# Substitutions in a nanobody designed against CyaY

The target was the iron-sulfur cluster assembly protein CyaY from Burkholderiales.

Target sequence: MTDLEFLNLAELLLRHVEASCDRFNDETDADIDAQRAGGMVTLSFANGSQIVLNQQKPLHEMWLAAKSGGYHFKWQEGAWTDTKGQGEMLQILSREASAQSGLSLAF

Starting nanobody, numbered sequentially along the chain: EVQLVESGGGLVQAGESLRLSCAASGSSSNYYSMGWYRQPPGKQREGVAAIIFDEYPMYAESVKGRFAISKANAKNTVYLQMNSLRPEDTAVYYCKVVQAGRAYWGQGTQVTVSS

Modelled complex:
């Protein structure tokens, strides 16, 4: 994977997360504030908790920090896969955002 | 659950073209990724091409410039146009879809390229 391929995939993921939060705010009472800063998105929930997604270009990894802990993902076989085998990035994000919002959210 | 049906495989001579198709049914809408893997005789399955979030195509280095992936969203169908085929492209080609943290695989279609 080249740096350019990584940055393109990372950008696609971050845009998808932002669009999903807009959709949740339109369709539910989630009221998630998504703030983008370059290669980082911070999700702020009504209860004051956060999820932070950021790219790690030197490693070609996406990182996710949630209330439950931190996760690192590599692009493997068509998906962002947790380096410790805990699952796919959007699945983990959906689980954590659902827990922190109290709603059933699917990114 | 997603069901995948591949078609378009066959026997061709080196330098010829084939077009594979994979129709997805069951769950609708956009997929995280949708694409093609292949298993050459006696080798491990390897990635060939995929479309990520219906927007970004990726290719294995060995097929760049020869293969083109596309998707017809109205039909939930992905196509792999395989040009300038070589004997080393001989493999069973599998469609793969990733959605909601799950991977779905087709049953495969045989592509054989003779010299």
């Amino acid at each position: 994977m080249t740096d350019l391929e990584f940055l393109n995939l990372a950008e696609l993921l971050l845009r998808h997360v932002e669009a999903s939060c807009d959709r949740f705010n339109d369709e539910t009472d989630a009221d998630i504030d998504a703030q983008r800063a370059g290669g980082m998105v911070t999700l702020s929930f009504a209860n004051g908790s956060q999820i932070v997604l950021n790219q790690q270009k030197p490693l070609h990894e996406m990182w996710l920090a949630a209330k439950s802990g931190g996760y690192h993902f590599k692009w493997q076989e068509g998906a962002w896969t947790d380096t410790k085998g805990q699952g796919e990035m959007l699945q983990i994000l959906s689980r954590e955002a659902s827990a922190q919002s109290g709603l059933s959210l699917a990114f | 659950e997603v069901q995948l049906v591949e078609s378009g495989g066959g026997l061709v001579q080196a330098g010829e073209s084939l077009r594979l198709s994979c129709a997805a049914s069951g769950s609708s809408s956009n997929y995280y990724s949708m694409g093609w893997y292949r298993q050459p005789p006696g080798k491990q399955r390897e990635g060939v091409a995929a479309i990520i979030f219906d927007e970004y195509p990726m290719y294995a280095e060995s097929v760049k410039g020869r293969f083109a992936i596309s998707k017809a969203n109205a039909k939930n169908t992905v196509y792999l146009q395989m040009n300038s085929l070589r004997p080393e492209d001989t493999a069973v080609y599998y469609c793969k879809v990733v959605q909601a943290g799950r991977a779905y695989w087709g049953q495969g279609t045989q592509v054989t390229v003779s010299s």

All structures and binding effects here are model predictions, and experiments might show something different.

## Trial 1: S33N + G101E

Combining S33N in CDR1 with G101E in CDR3 sharply decreased predicted affinity. Binder Ser33 had rested against target Gly78 and hydrogen-bonded to its backbone, while binder Gly101 had only grazed target Glu88 and Gln91. The variant had no reliable binding pose. Asparagine may have been too large beside the target loop, or the new glutamate may have been repelled by Glu88, but the effects could not be separated.

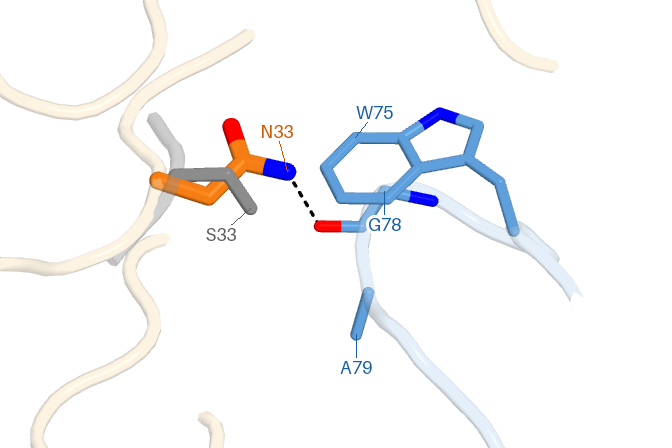
S33N near target Trp75, Gly78 and Ala79, with the old side chain in gray, the new one in orange and target residues in blue. Throughout, dashed lines are the polar contacts of just the one model drawn; the description keeps to bonds found in a majority of the models.

## Trial 2: E55L

With E55L in CDR2, the design ranked far worse. Binder Glu55 had packed against target Leu12 and formed a salt bridge with target Arg15, and the variant could not be placed with confidence. Leucine is a reasonable neighbour for Leu12 but cannot pair with an arginine, so the missing charge probably contributed.

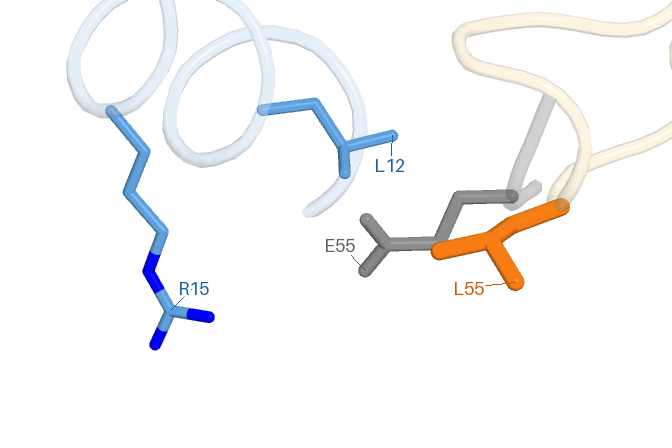
E55L with target Leu12 and Arg15.

## Trial 3: A100R + A103S

The CDR3 pair A100R + A103S strengthened the modelled interaction. Neither alanine had been in steady contact with the target. Binder Arg100 now brushed target Ala106, and Ser103 remained off the interface. So marginal a contact did not explain the gain, and neither substitution could be credited alone. Both were carried forward.

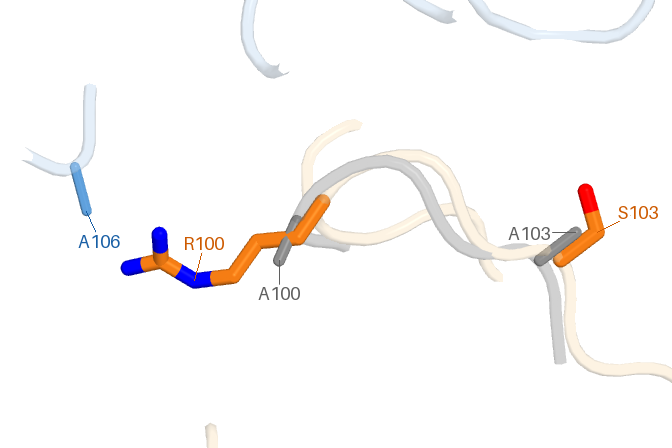
A100R + A103S with target Ala106.

## Trial 4: Y32F

Y32F in CDR1 ranked far worse than the best design so far. Binder Tyr32 had packed against target Trp75, Ala79, Trp80, Glu88 and Leu90, with hydrogen bonds to Glu88 and the Trp80 backbone. Phe32 still lay against Trp75, Trp80 and Leu90 but lacked those bonds. It also reached target Leu13, which binder Phe53 no longer touched. Since phenylalanine is tyrosine without the hydroxyl, that group probably anchored the ring at the polar edge of this hydrophobic patch.

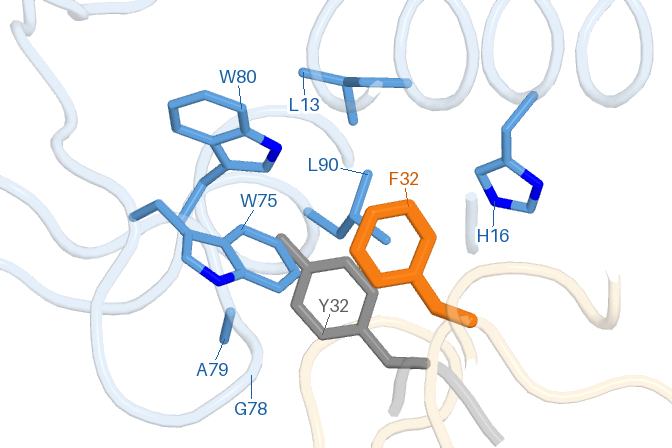
Y32F among target Leu13, His16, Trp75, Gly78, Ala79, Trp80 and Leu90.

## Trial 5: I52L

Predicted affinity decreased steeply with I52L in CDR2. Binder Ile52 had fitted against Leu9 and Leu12 on a target helix and Trp75 on a target strand, whereas the leucine variant gave no dependable pose. These side chains are similar in size and hydrophobicity but branch at different carbons, which suggested that the site was sensitive to shape.

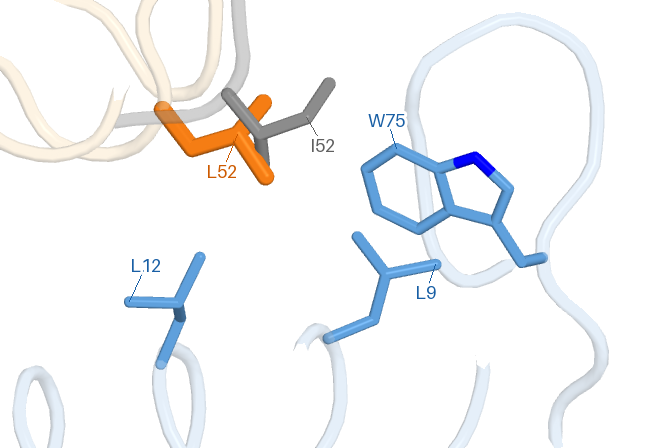
I52L with target Leu9, Leu12 and Trp75.

## Trial 6: M34I + R102Q

The design carrying M34I in CDR1 and R102Q in CDR3 ranked better. Neither position touched the target consistently before or after, so the contacts offered no explanation. An indirect effect through loop shape or the binder's lower positive charge was possible. The pair became part of the best design so far.

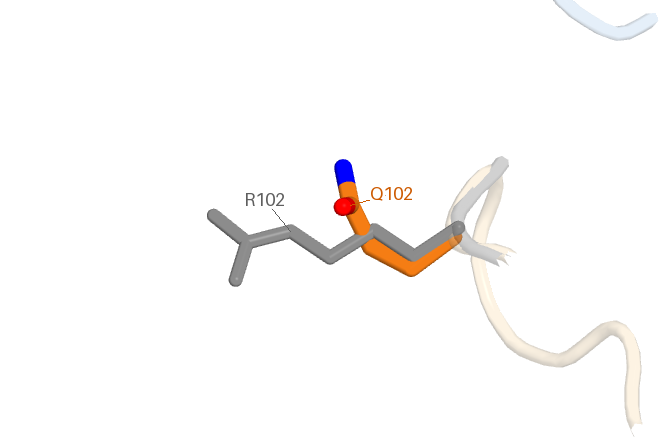
R102Q, with no target residue close enough to be drawn.

## Trial 7: Y32F

On this updated background, Y32F made the modelled interaction much weaker. Binder Phe32 packed against target Trp75, Gly78, Ala79, Trp80 and Leu90, but the tyrosine's hydrogen bonds to Glu88 and the Trp80 backbone were gone. Extensive ring packing apparently did not make up for them.

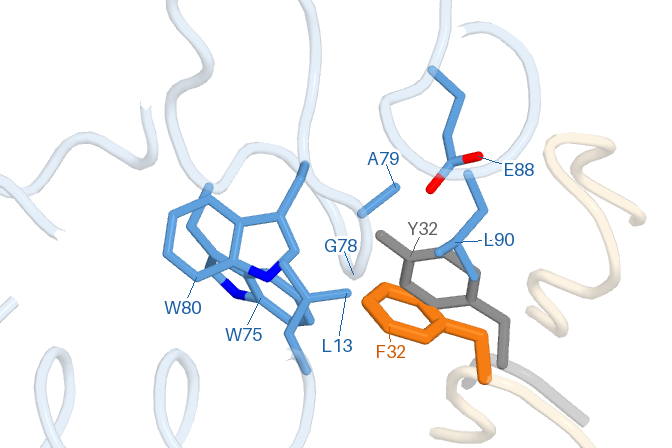
Y32F among target Leu13, Trp75, Gly78, Ala79, Trp80, Glu88 and Leu90.

## Trial 8: Y31F

Y31F in CDR1 increased predicted affinity and was retained. Neither tyrosine nor phenylalanine made a stable target contact at this position. Elsewhere, however, binder Val98 began to pack against target Ala79, and binder framework residue Trp105 against target Glu77. The substitution may have indirectly adjusted how the nanobody sat on that stretch of the target.

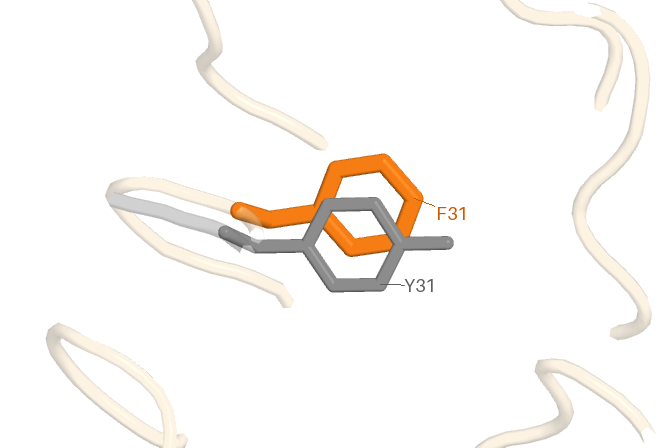
Y31F, with no target residue near enough to be shown.

## Trial 9: Y32F

Introduced next to the new Phe31, Y32F ranked far worse. Binder Tyr32 had held its packing against target Trp75, Ala79, Glu88 and Leu90, along with its hydrogen bonds, but the variant yielded no trustworthy pose. A hydroxyl that was dispensable at position 31 thus appeared important one residue along, where it had target partners.

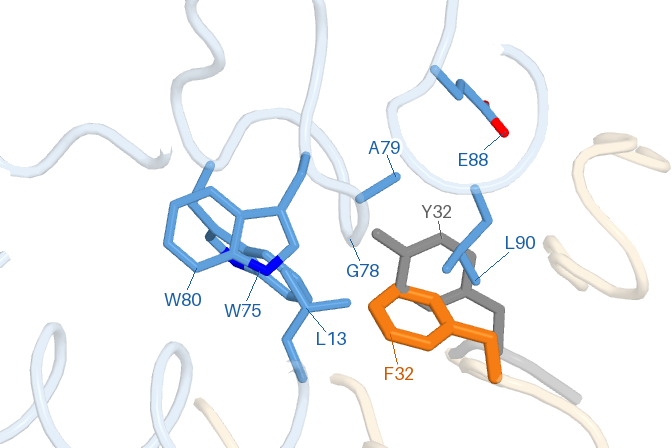
Y32F with target Leu13, Trp75, Gly78, Ala79, Trp80, Glu88 and Leu90.

## Trial 10: Y32F + S33T

A large decrease in predicted affinity followed Y32F + S33T. Binder Thr33 kept serine's packing and backbone hydrogen bond with target Gly78. Phe32 lay against target Leu13, Trp75, Trp80 and Leu90 without the tyrosine's hydrogen bonds.

Target Glu77 also lost its packing with binder Trp105 and a salt bridge with binder Arg45. Binder Phe53 left target Leu90, and binder Arg100 approached the like-charged target Arg23. Y32F alone had been enough for a large loss, so the effect of threonine remained unclear.

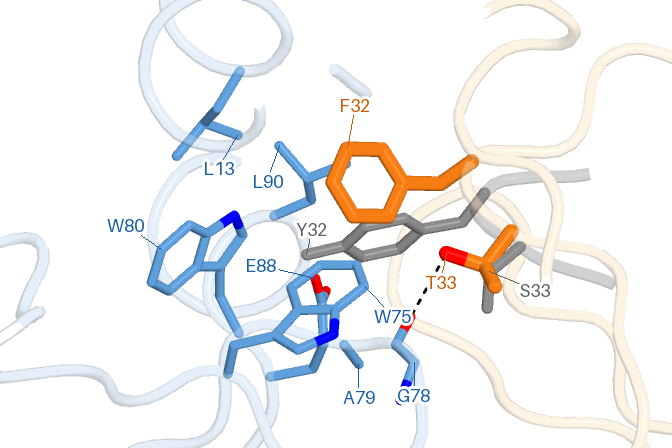
Y32F + S33T with target Leu13, Trp75, Gly78, Ala79, Trp80, Glu88 and Leu90.

## Trial 11: M58L

The modelled interaction grew stronger with M58L in CDR2. Binder Met58 had packed against target Glu5 and Leu9. Leu58 kept Glu5 and touched Trp75 in place of Leu9. A compact, branched side chain may have fitted beside the tryptophan ring better than the more flexible methionine. Leu58 was carried forward.

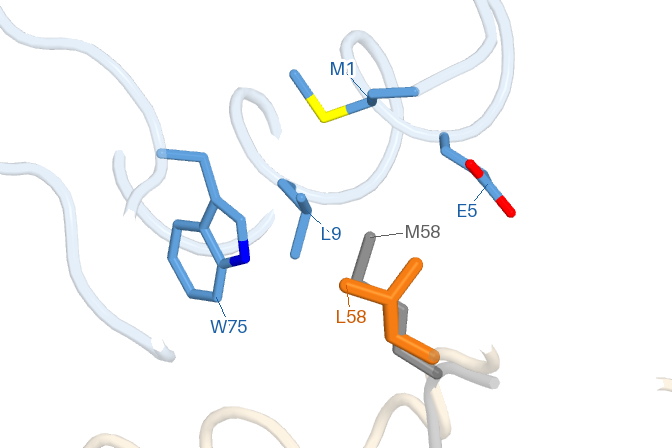
M58L with target Met1, Glu5, Leu9 and Trp75.

## Trial 12: G101V

G101V in CDR3 ranked far worse than the best design so far. Whereas binder Gly101 had only skimmed target Glu88 and Gln91, Val101 packed against Gln91. The neighbouring binder Arg100 gained a hydrogen bond to the backbone of target Phe107 but also came close to target Arg23. Replacing glycine may have reshaped the loop, at a cost in strain or charge repulsion that outweighed the new contacts.

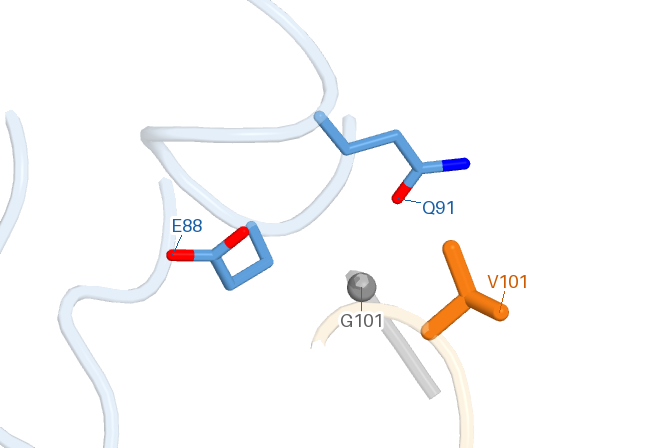
G101V with target Glu88 and Gln91.

## Trial 13: Y32F

With Leu58 in place, Y32F greatly decreased predicted affinity. Binder Phe32 preserved packing against target Trp75, Ala79 and Leu90, but lost contact with Glu88 and the hydrogen bond to the Trp80 backbone. The salt bridge between binder Arg45 and target Glu77 also disappeared. The same result on several backgrounds supported a specific role for the hydroxyl.

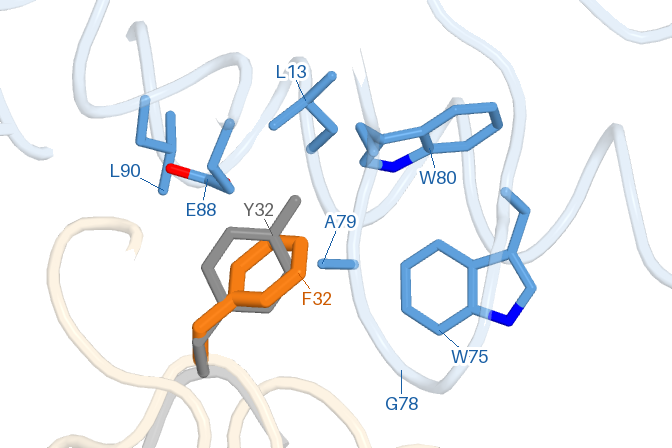
Y32F beside target Leu13, Trp75, Gly78, Ala79, Trp80, Glu88 and Leu90.

## Trial 14: Y56V + K96R

Together, Y56V in CDR2 and K96R in CDR3 made the modelled interaction far weaker. Binder Tyr56 had covered target Asn8, Leu9 and Leu12 and hydrogen-bonded to Asn8. Binder Lys96 had engaged target Glu77 through a salt bridge and a backbone hydrogen bond. No reliable pose emerged for the variant. Valine lacks tyrosine's reach and hydroxyl, and arginine keeps lysine's charge in a bulkier group, so either could have been responsible.

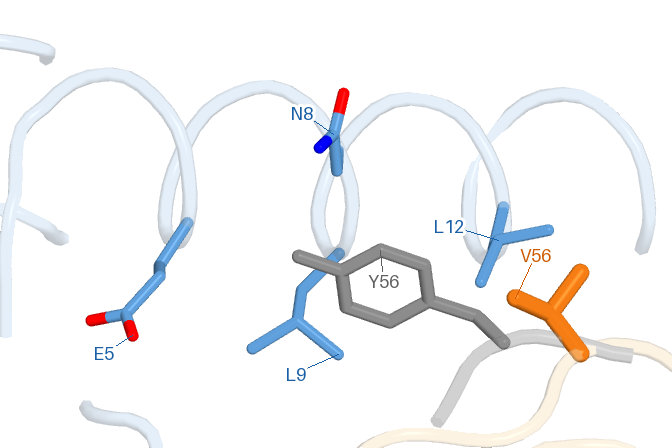
Y56V with target Glu5, Asn8, Leu9 and Leu12.

## Trial 15: Y56F

On its own, Y56F ranked worse. Binder Phe56 maintained packing against target Asn8, Leu9 and Leu12 and added Glu5, but the hydrogen bond to Asn8 was lost. Binder Phe53 also lost contact with target Leu90. The ring seemed sufficient to cover the helix, with the hydroxyl adding a useful polar attachment.

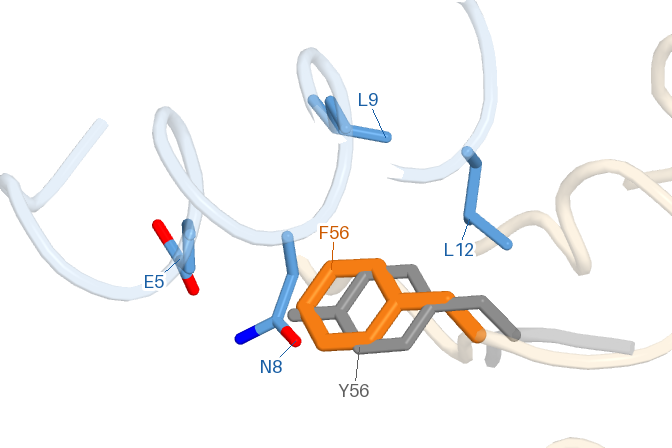
Y56F with target Glu5, Asn8, Leu9 and Leu12.

## Trial 16: Y32L + I52V

Predicted affinity decreased with Y32L + I52V. Binder Leu32 touched only target Ala79 and Glu88, without the tyrosine's hydrogen bonds or its packing against Trp75 and Leu90. Binder Val52 retained target Leu9 and Trp75 but no longer reached Leu12. Both smaller side chains covered less hydrophobic surface, and either may have contributed. The contacts did not explain why the loss was milder than with Y32F or I52L.

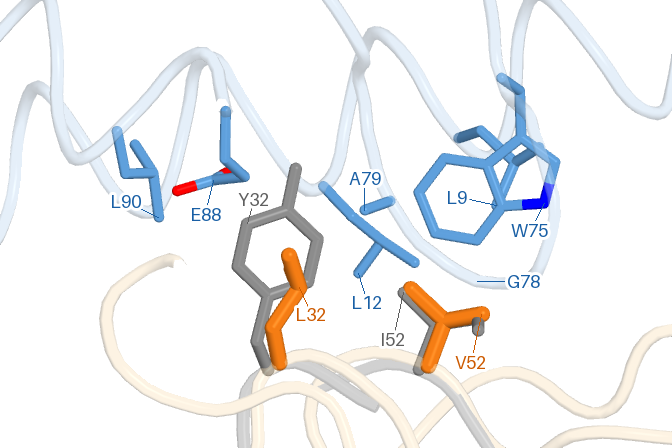
Y32L + I52V with target Leu9, Leu12, Trp75, Gly78, Ala79, Glu88 and Leu90.

## Trial 17: E55S + L58M

E55S + L58M, both in CDR2, weakened the modelled interaction. Binder Ser55 had no salt bridge to target Arg15 and only grazed Leu12. The restored binder Met58 packed against target Leu9 as well as Glu5 and Trp75. The result was consistent with a preference for glutamate at position 55, but it also reversed an earlier gain, so the loss could not be assigned to one position.

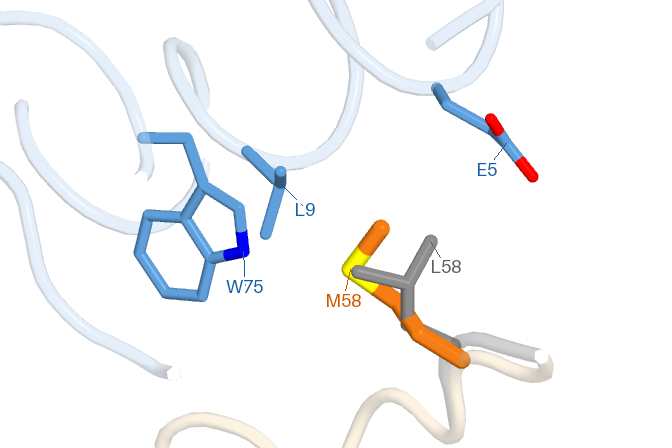
L58M with target Glu5, Leu9 and Trp75.

## Trial 18: F53S

The F53S variant, altered in CDR2, ranked far worse. Binder Phe53 had packed against target Leu12, His16 and Leu90, while serine made only a glancing contact with Leu12. Binder Tyr32 now touched target Leu13 and His16, having lost its Ala79 packing and its hydrogen bonds to Glu88 and the Trp80 backbone. Binder Arg100 also neared target Arg23. The phenyl ring therefore seemed both to cover hydrophobic surface and to help keep Tyr32 in place.

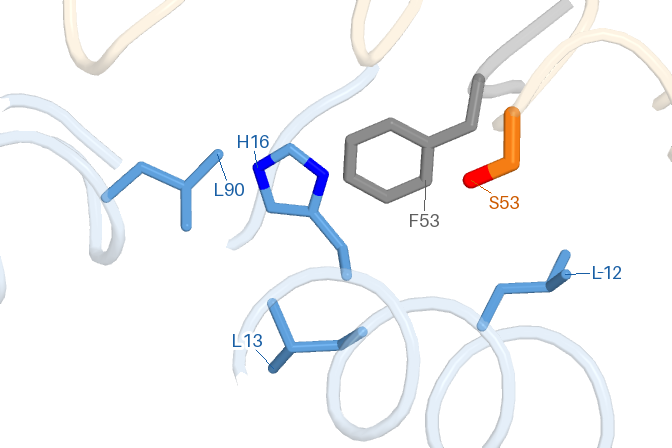
F53S with target Leu12, Leu13, His16 and Leu90.

## Trial 19: G101R

G101R in CDR3 produced a large decrease in predicted affinity. In place of glycine's light contact with target Glu88 and Gln91, binder Arg101 formed a backbone hydrogen bond with Gln91. Binder Arg100 packed against target Phe107 and hydrogen-bonded to its backbone, but again lay near target Arg23. As with valine, new contacts accompanied a poorer result, suggesting that the loop depended on glycine's small size or backbone freedom.

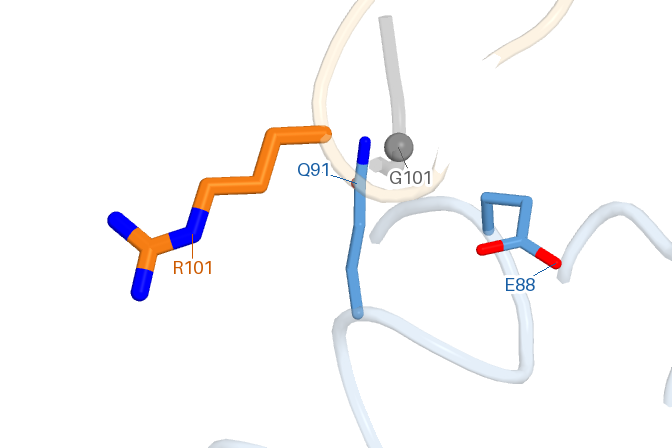
G101R with target Glu88 and Gln91.

## Final design

The best design overall came from trial 11 and carried Y31F + M34I + M58L + A100R + R102Q + A103S. It ranked far better than the starting nanobody, and its interface was predicted with confidence.

Final sequence: EVQLVESGGGLVQAGESLRLSCAASGSSSNFYSIGWYRQPPGKQREGVAAIIFDEYPLYAESVKGRFAISKANAKNTVYLQMNSLRPEDTAVYYCKVVQRGQSYWGQGTQVTVSS

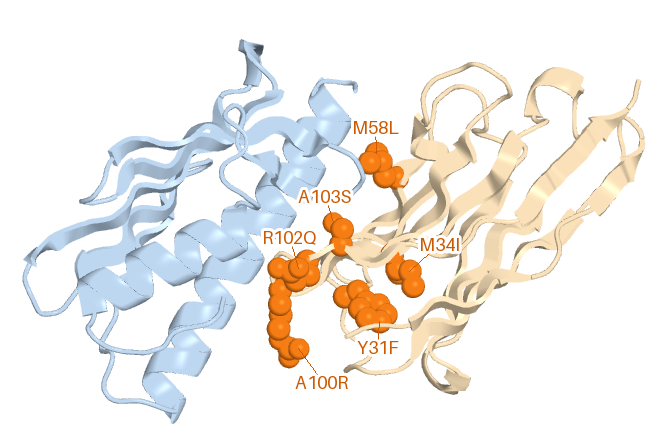
The final complex, with the target in pale blue, the binder in pale orange and side chains that differ from the start as orange spheres.

## What the predictions favored against CyaY

The predictions favored close-fitting hydrophobic side chains over target Leu9, Leu12, Trp75 and Leu90, with polar attachments around them. Binder position 32 called for tyrosine, which combined ring packing with hydrogen bonds to target Glu88 and the Trp80 backbone. Isoleucine suited binder position 52, a phenyl ring position 53 and leucine position 58. Tyrosine was preferred at position 56, probably for its bond to target Asn8, and glutamate at position 55, opposite target Arg15.

The final model also engaged the target's Glu77–Gly78 loop through binder Ser33, Tyr37, Arg45, Lys96 and Trp105, and paired binder Lys64 with target Glu5. These residues offered hydrogen-bond donors, packing and positive charge, although none was tested alone.

The predictions argued against removing the hydroxyl from binder Tyr32 or Tyr56, reshaping Ile52, shrinking Phe53, neutralizing Glu55 or adding a side chain at Gly101. Binder Arg100 approached target Arg23 in several much poorer variants, making that pairing a possible liability. Apart from M58L, the gains came from substitutions with little or no direct target contact, which favored keeping the central contacts and varying the positions around them.